# Editing a nanobody against a YdhG-like protein

Our target was a YdhG-like domain-containing protein from Devosiaceae.

Target sequence: MVADLLQIVRSFPQPVADLAQNLALTLLSVRPDLDAKARLGWGSVNYRHPTAGFVCAIFPMEDHVSLVFEHGRLLSSPLLEGDGKQVRFIRFEPGTPIPEDEIAILLAEAIALKA

Starting nanobody, numbered sequentially along the chain: EVQLVESGGGLVQAGGSLRLSCVASGILIRDSVLAWYRQPPGNERDWVATIAPKGTEYADSVKGRFTVSRDNAKNTLYLQMNSLEPEDTATYYCWDFFTEIWGQGTLVTVSS

Modelled complex:
Amino acid sequence: MVADLLQIVRSFPQPVADLAQNLALTLLSVRPDLDAKARLGWGSVNYRHPTAGFVCAIFPMEDHVSLVFEHGRLLSSPLLEGDGKQVRFIRFEPGTPIPEDEIAILLAEAIALKA
Amino acid sequence: EVQLVESGGGLVQAGGSLRLSCVASGILIRDSVLAWYRQPPGNERDWVATIAPKGTEYADSVKGRFTVSRDNAKNTLYLQMNSLEPEDTATYYCWDFFTEIWGQGTLVTVSS
């Protein structure tokens, strides 16, 4: 996981790289049962659950980090953005605290939808 | 409103080349994850290539022959297709991951 994330973030500005790493640590803390894998061509770290499959992905961008849920339309958090058919995401800005409790609820919901 | 418009398709002989374009509006392609898909006649859409702000990825069937690129100033995505084969015949679509918007497609026909 750490090596995968470092490969992704090394080409992004340091505030974004730090935020993405903090988000990854938060995901590990909340759901240590998720398996992280880098998609270098996509610039993302994808998280899969052993039985639910793909759950979410971290996408660092030039000035922010997005946490993306492929079936996010079915999730109930006010943090979710997006106008797609299914895909929703949470935009995190450097300097803004990561809301761990809300993320824990979202991850539990996302896993339950696929179980 | 997000819109993706493909162009550049046409008839080409096997071994030839084509360059497809996808002009975006309503999003900035520099901040997007974009992809090319293709739909052969009578078949499902197949993934071809993806471009992200800091990376690209290709389907095995097109590696070494196709190149995805972008021009951020023109907000345009490109697909350079070389060494075309009859099996590359399809309608080619661009697609944006975050908005899940598809273009209307451009037809490529590769004759043997």
């Amino acid at each position: 996981m750490v090596a995968d994330l470092l490969q992704i973030v090394r080409s992004f500005p340091q505030p974004v790289a730090d935020l993405a790493q903090n988000l990854a640590l938060t995901l590990l803390s909340v759901r240590p049962d998720l398996d992280a894998k880098a998609r270098l061509g996509w610039g993302s770290v994808n998280y899969r659950h052993p039985t639910a499959g793909f759950v979410c992905a971290i996408f660092p961008m030039e000035d922010h980090v997005s946490l993306v849920f492929e079936h996010g339309r079915l999730l109930s958090s006010p943090l979710l953005e997006g106008d797609g058919k299914q895909v929703r995401f949470i935009r995190f800005e450097p300097g803004t605290p990561i809301p761990e409790d809300e993320i824990a609820i979202l991850l539990a919901e996302a896993i339950a939808l696929k179980a | 409103e997000v819109q993706l418009v493909e162009s550049g398709g046409g008839l080409v002989q096997a071994g030839g080349s084509l360059r497809l374009s996808c002009v975006a509006s309503g999003i900035l392609i520099r901040d997007s994850v974009l992809a090319w898909y293709r739909q052969p006649p009578g078949n499902e859409r197949d993934w071809v290539a993806t471009i992200a702000p800091k990376g690209t990825e290709y389907a095995d069937s097109v590696k070494g022959r196709f190149t995805v690129s972008r021009d951020n100033a023109k907000n345009t995505l490109y697909l350079q297709m070389n060494s075309l084969e009859p099996e590359d015949t399809a309608t080619y679509y661009c697609w944006d991951f975050f908005t899940e918007i598809w273009g209307q497609g451009t037809l490529v026909t590769v004759s043997s």

Every structure and every effect on binding here was computed, not measured.

## Asp31Asn

We began in the binder's CDR1, where Asp31 only grazed the target's Met61. With asparagine there, the candidate was predicted to bind more tightly, and it became the incumbent, our best design so far.

Asn31 hydrogen-bonded to the target's Asp63 and Glu62 backbone and rested against His64. The binder's Pro53 also gained contact with target Phe12 and Met61, and its Phe97 with Glu70. Removing a negative charge beside an acidic loop probably helped, as did adding a hydrogen-bond donor.

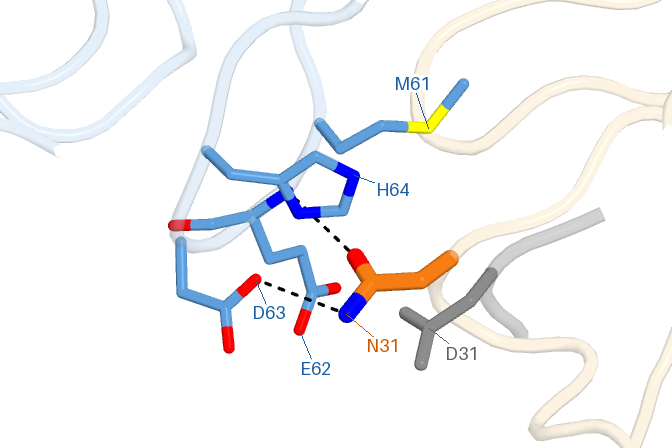
Asp31Asn, with the old side chain gray, the new one orange, and target Met61, Glu62, Asp63 and His64 blue. The close-ups each come from a single predicted structure, whose polar contacts are dashed; the description keeps to bonds found in a majority of the models.

## Glu57Arg/Phe97Tyr

In CDR2, Glu57 formed a salt bridge with the target's Arg39, touched Gly41 and hydrogen-bonded to Trp42. In CDR3, Phe97 lay against target Trp42, Phe59, Val68, Glu70 and Val87. Changing them to arginine and tyrosine gave a candidate predicted to bind far more weakly.

Arg57 brought a positive charge close to Arg39, while Tyr97 hydrogen-bonded to Glu70 and left Val87. Repulsion was a plausible cause, though this pair alone could not establish it.

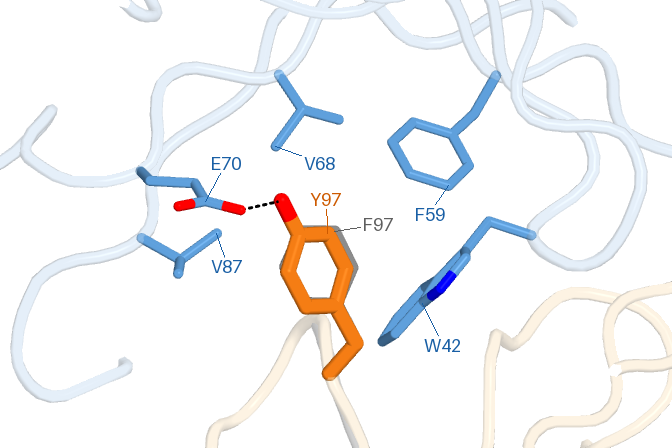
Phe97Tyr among target Trp42, Phe59, Val68, Glu70 and Val87.

## Asn31Tyr/Ala52Ile

Here tyrosine replaced Asn31, at the target's Glu62–His64 loop, and isoleucine replaced CDR2's Ala52, which sat on target Trp42. Predicted binding was much weaker. The candidate could not be placed reliably, so crowding by either larger side chain was only a guess.

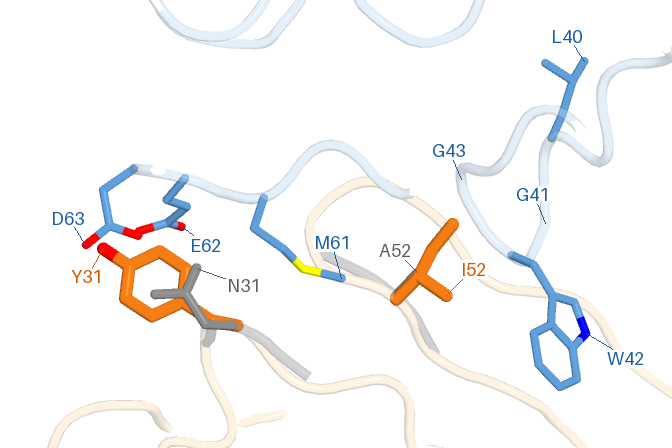
Asn31Tyr/Ala52Ile laid onto the incumbent's pose, near target Leu40–Gly43 and Met61–Asp63.

## Arg30Asn/Phe98Leu

CDR1's Arg30 made a salt bridge with target Glu62, and CDR3's Phe98 nestled among target Phe59, Met61, Val68 and Phe89. With asparagine and leucine in their places, the nanobody was predicted to bind far more weakly. No trustworthy arrangement emerged. Losing the charge, the ring or both could have been responsible.

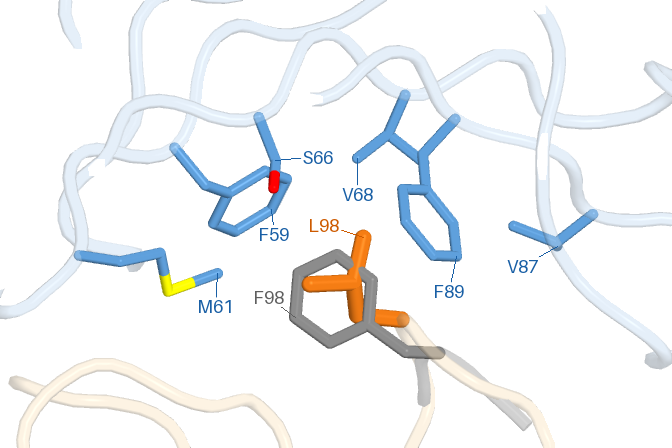
Phe98Leu with target residues including Phe59, Met61, Val68 and Phe89.

## Asn31Trp

What about tryptophan in place of Asn31, with its hydrogen bonds to target Glu62 and Asp63? This candidate was predicted to bind much more weakly, and its position on the target was uncertain. The bulky indole probably could not reproduce the small amide's fit.

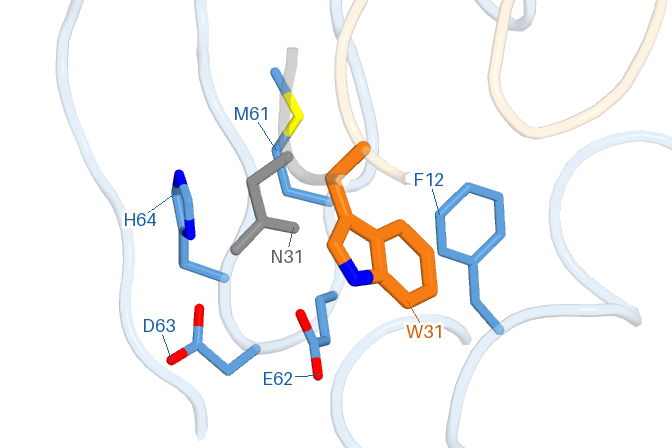
Asn31Trp near target Phe12 and Met61–His64.

## Asn31Thr/Thr50Asp

Threonine took over from Asn31 at the same target loop, and aspartate from CDR2's Thr50, which leaned on target Trp42. The prediction was for far weaker binding, with no dependable model of the complex. Threonine may have been too short to reach the loop, or a charge beside Trp42 may have been costly.

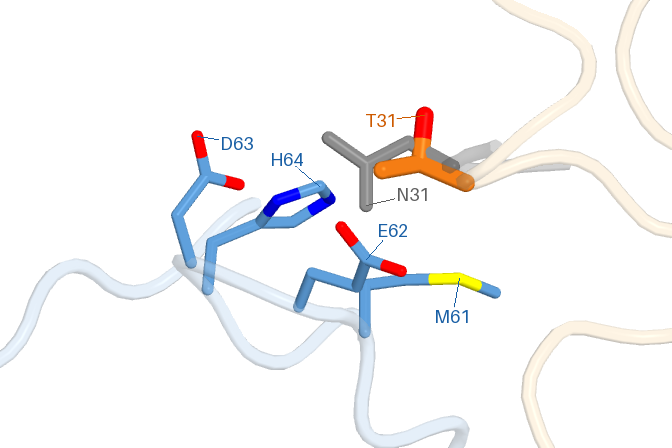
Asn31Thr laid onto the incumbent's pose, beside target Met61–His64.

## Asn31Phe/Thr56Asn

This candidate exchanged the hydrogen-bonding Asn31 for phenylalanine, and CDR2's Thr56, whose side chain hardly met target Gly41, for asparagine. It was predicted to bind much more weakly. With no reliable structure, neither edit could be singled out, though loss of the Asn31 amide was a reasonable suspect.

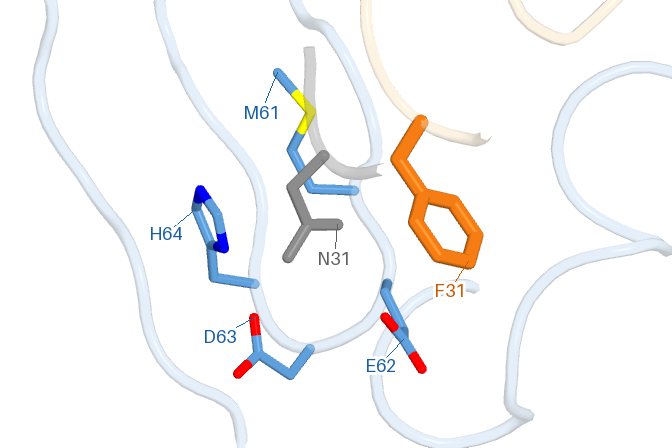
Asn31Phe beside target Met61–His64.

## Phe97Tyr

Next, tyrosine alone replaced the binder's Phe97, whose ring touched target Trp42, Phe59, Val68, Glu70 and Val87. Predicted to bind more tightly, this candidate became the incumbent, carrying Asn31 with it.

Tyr97 kept all those partners except Val87 and added a hydrogen bond to Glu70. Its hydroxyl seemed to suit a hydrophobic patch with an acidic edge. That also pointed to Glu57Arg as the harmful half of the earlier pair.

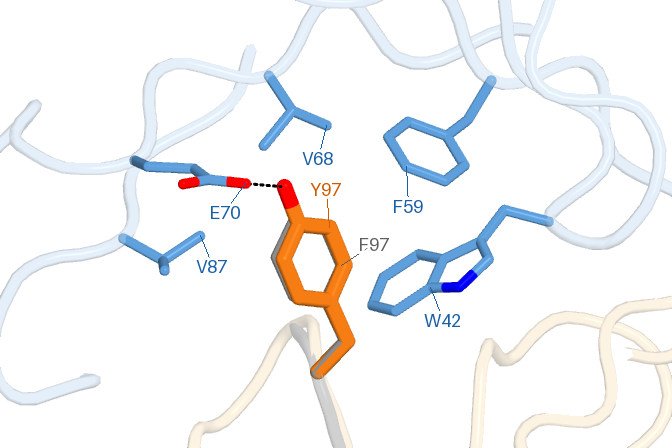
Phe97Tyr with target Trp42, Phe59, Val68, Glu70 and Val87.

## Trp95Arg

CDR3's Trp95 only brushed the target's Trp42. When it became arginine, the nanobody was predicted to bind more weakly. Arg95 found no consistent partner on the target, and so small a change in contacts did not really explain the result.

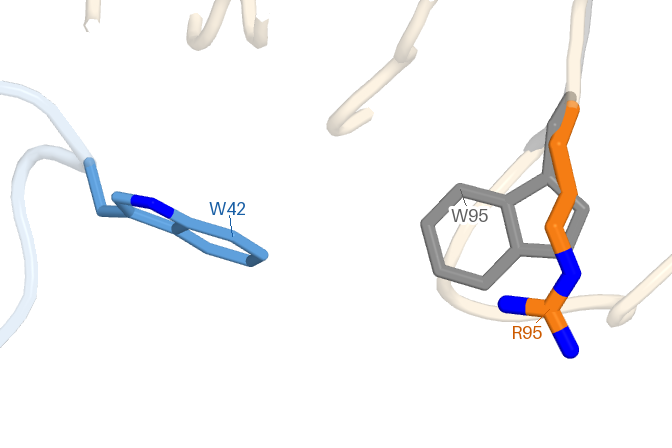
Trp95Arg near target Trp42.

## Asn31Asp

In this incumbent, Asn31 touched target Met61 and His64 and hydrogen-bonded to Asp63 and the Glu62 backbone. Restoring aspartate weakened predicted binding.

The hydrogen bonds vanished, Asp31 sat near the equally negative Asp63, and the binder's Phe98 lost touch with target Phe89. This supported our reading that the loop preferred a neutral donor.

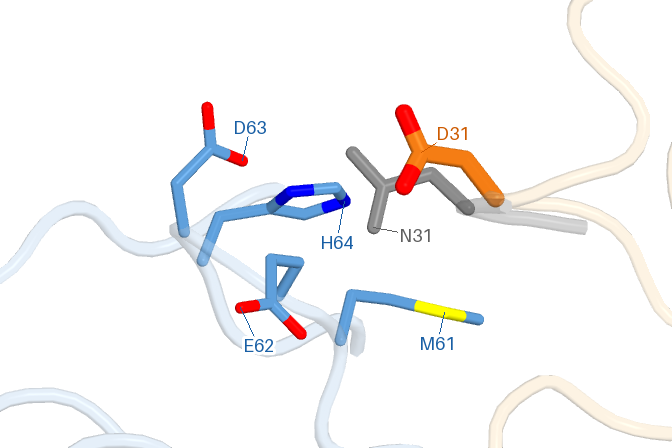
Asn31Asp beside target Met61–His64.

## Phe98Glu

Glutamate then replaced the binder's Phe98, amid target Phe59, Met61, Val68 and Phe89. The candidate was predicted to bind far more weakly.

Glu98 hydrogen-bonded to target Ser66 but kept only Phe89 of the old partners, and the binder's Tyr97 came away from Trp42. A hydrogen bond apparently could not repay the lost packing and the cost of a charge in greasy surroundings.

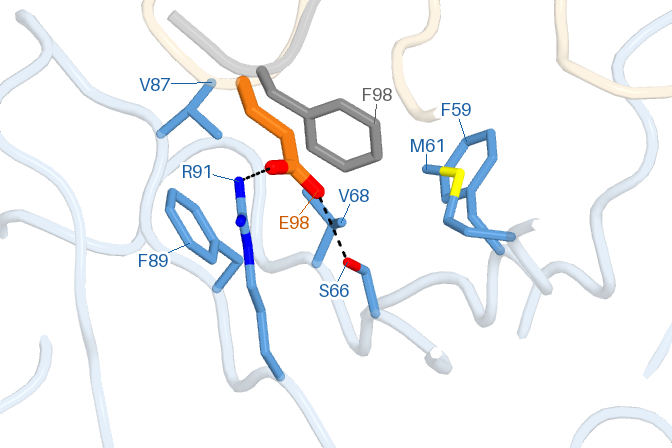
Phe98Glu with target residues including Phe59, Met61, Ser66, Val68 and Phe89.

## Ser32Thr/Gly55Ala

CDR1's Ser32 lightly touched target Met61, and CDR2's Gly55 skimmed target Leu40 and Gly41. With threonine and alanine there, the candidate was predicted to bind more tightly, and both edits joined Asn31 and Tyr97 in the incumbent.

Thr32 still made little contact. Ala55 settled against Gly41, while the binder's Thr56 lost its backbone hydrogen bond to that residue. Alanine's methyl may have improved the fit, but neither edit was tried alone.

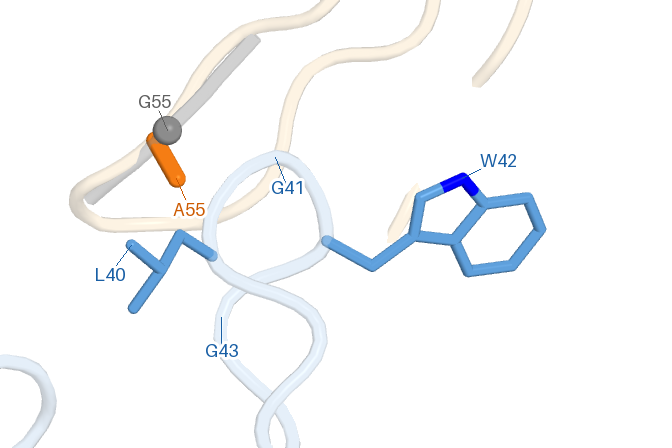
Gly55Ala beside target Leu40–Gly43.

## Glu57Asp

The binder's Glu57, which engaged target Arg39, Gly41 and Trp42, was shortened to aspartate. Predicted binding was about the same, and the incumbent stayed.

Asp57 still touched Gly41 but lost the salt bridge and the hydrogen bond. Those bonds seemed dispensable, so arginine's earlier penalty more likely came from its positive charge or its bulk.

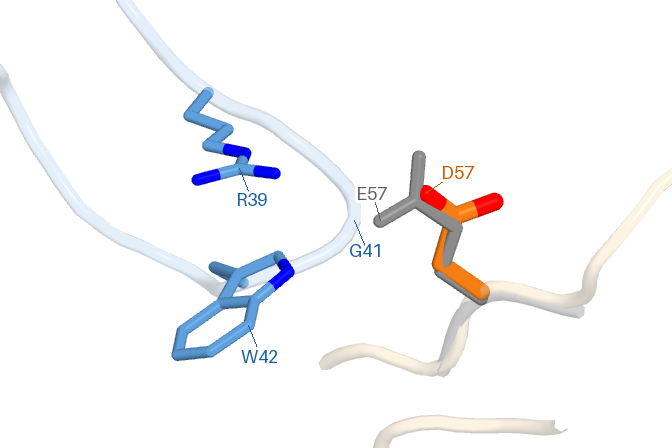
Glu57Asp with target Arg39, Gly41 and Trp42.

## Lys54Arg/Phe98Leu

CDR2's Lys54 lay along target Ser11 and Phe12, while the binder's Phe98 now touched Phe59, Met61, Ser66, Val68 and Phe89. Given arginine and leucine instead, the nanobody was predicted to bind much more weakly.

It shifted on the target. Arg54 moved to Leu40 and Gly41, making a backbone hydrogen bond with the latter, and Leu98 retained only Val68 and Phe89. The binder's Asn31 left its loop for target Phe12. Losing the aromatic anchor may have allowed the slide, though the edits were not separated.

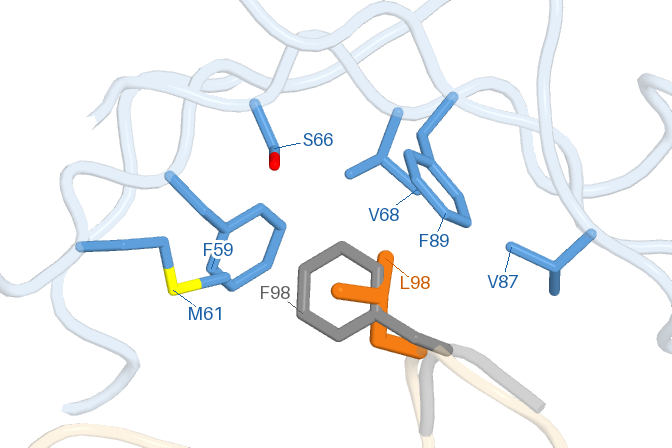
Phe98Leu with target Phe59, Met61, Ser66, Val68, Val87 and Phe89.

## Asn31Asp/Lys54Arg

Here aspartate replaced Asn31 at the target's acidic loop, and arginine replaced Lys54 beside target Ser11 and Phe12. The candidate was predicted to bind about as tightly as the incumbent, which was retained.

Asp31 kept His64 but lost its hydrogen bonds and faced Asp63's negative charge. Arg54 preserved lysine's contacts, adding a hydrogen bond to the Ser11 backbone and a salt bridge with Glu62. These gains plausibly offset the aspartate, which also made leucine the likelier culprit in Lys54Arg/Phe98Leu.

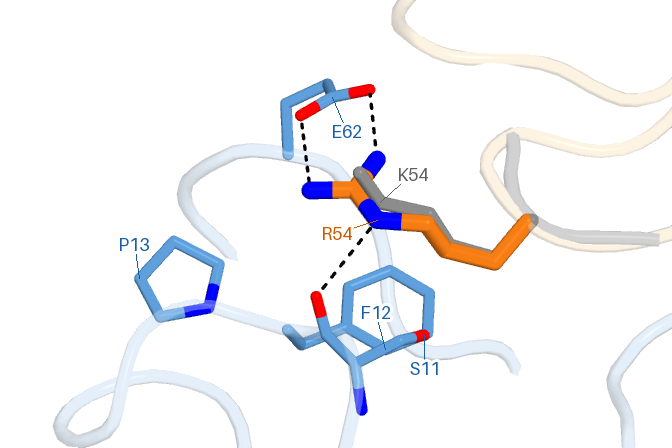
Lys54Arg with target Ser11, Phe12, Pro13 and Glu62.

## Asn31Phe

Phenylalanine, this time by itself, replaced the binder's Asn31 against target Glu62, Asp63 and His64. Predicted binding fell sharply, and no convincing placement was found. As with tryptophan, a large ring seemed a poor substitute for the amide.

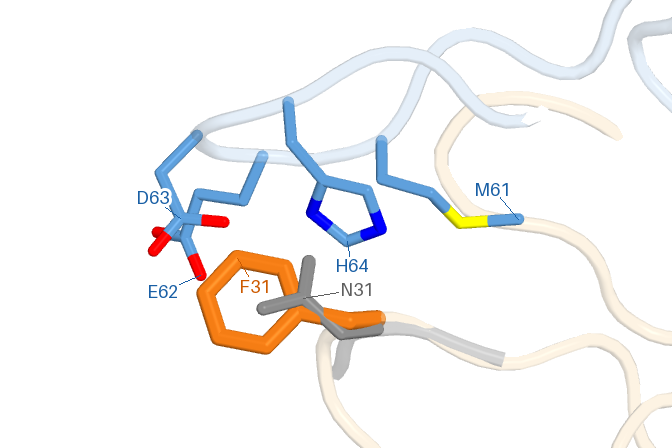
Asn31Phe laid onto the incumbent's pose, beside target Met61–His64.

## Asp31Asn/Ser32Thr/Gly55Ala/Phe97Tyr

The best design overall carried these four edits. It was predicted to bind far more tightly than the starting nanobody, and its interface was modelled with confidence.

Final sequence: EVQLVESGGGLVQAGGSLRLSCVASGILIRNTVLAWYRQPPGNERDWVATIAPKATEYADSVKGRFTVSRDNAKNTLYLQMNSLEPEDTATYYCWDYFTEIWGQGTLVTVSS

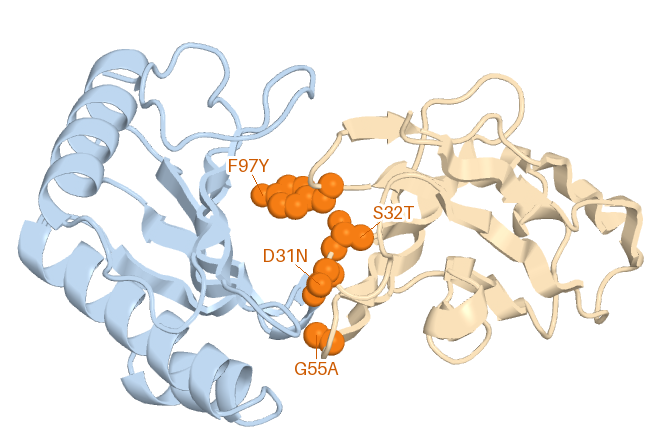
The whole final complex, with the target pale blue, the binder pale orange and the side chains that differ from the start as orange spheres.

So what did this target want? The predictions favored aromatic rings on its hydrophobic strands: the binder's Phe98 against Phe59, Val68 and Phe89, and Tyr97 alongside, hydrogen-bonding to Glu70. At the target's acidic loop they favored a small neutral amide, Asn31. Binder Val33, Thr50, Ala52 and Trp95 surrounded target Trp42, and binder Glu100, never edited, held the backbone of Lys85–Val87.

Toward the edges, the predictions favored Thr32 and Ala55 as a pair, accepted either acid at binder position 57, and appeared to allow arginine as well as lysine at 54. They argued against an acid or a large ring at 31, arginine at 57 or 95, and giving up the phenylalanine at 98.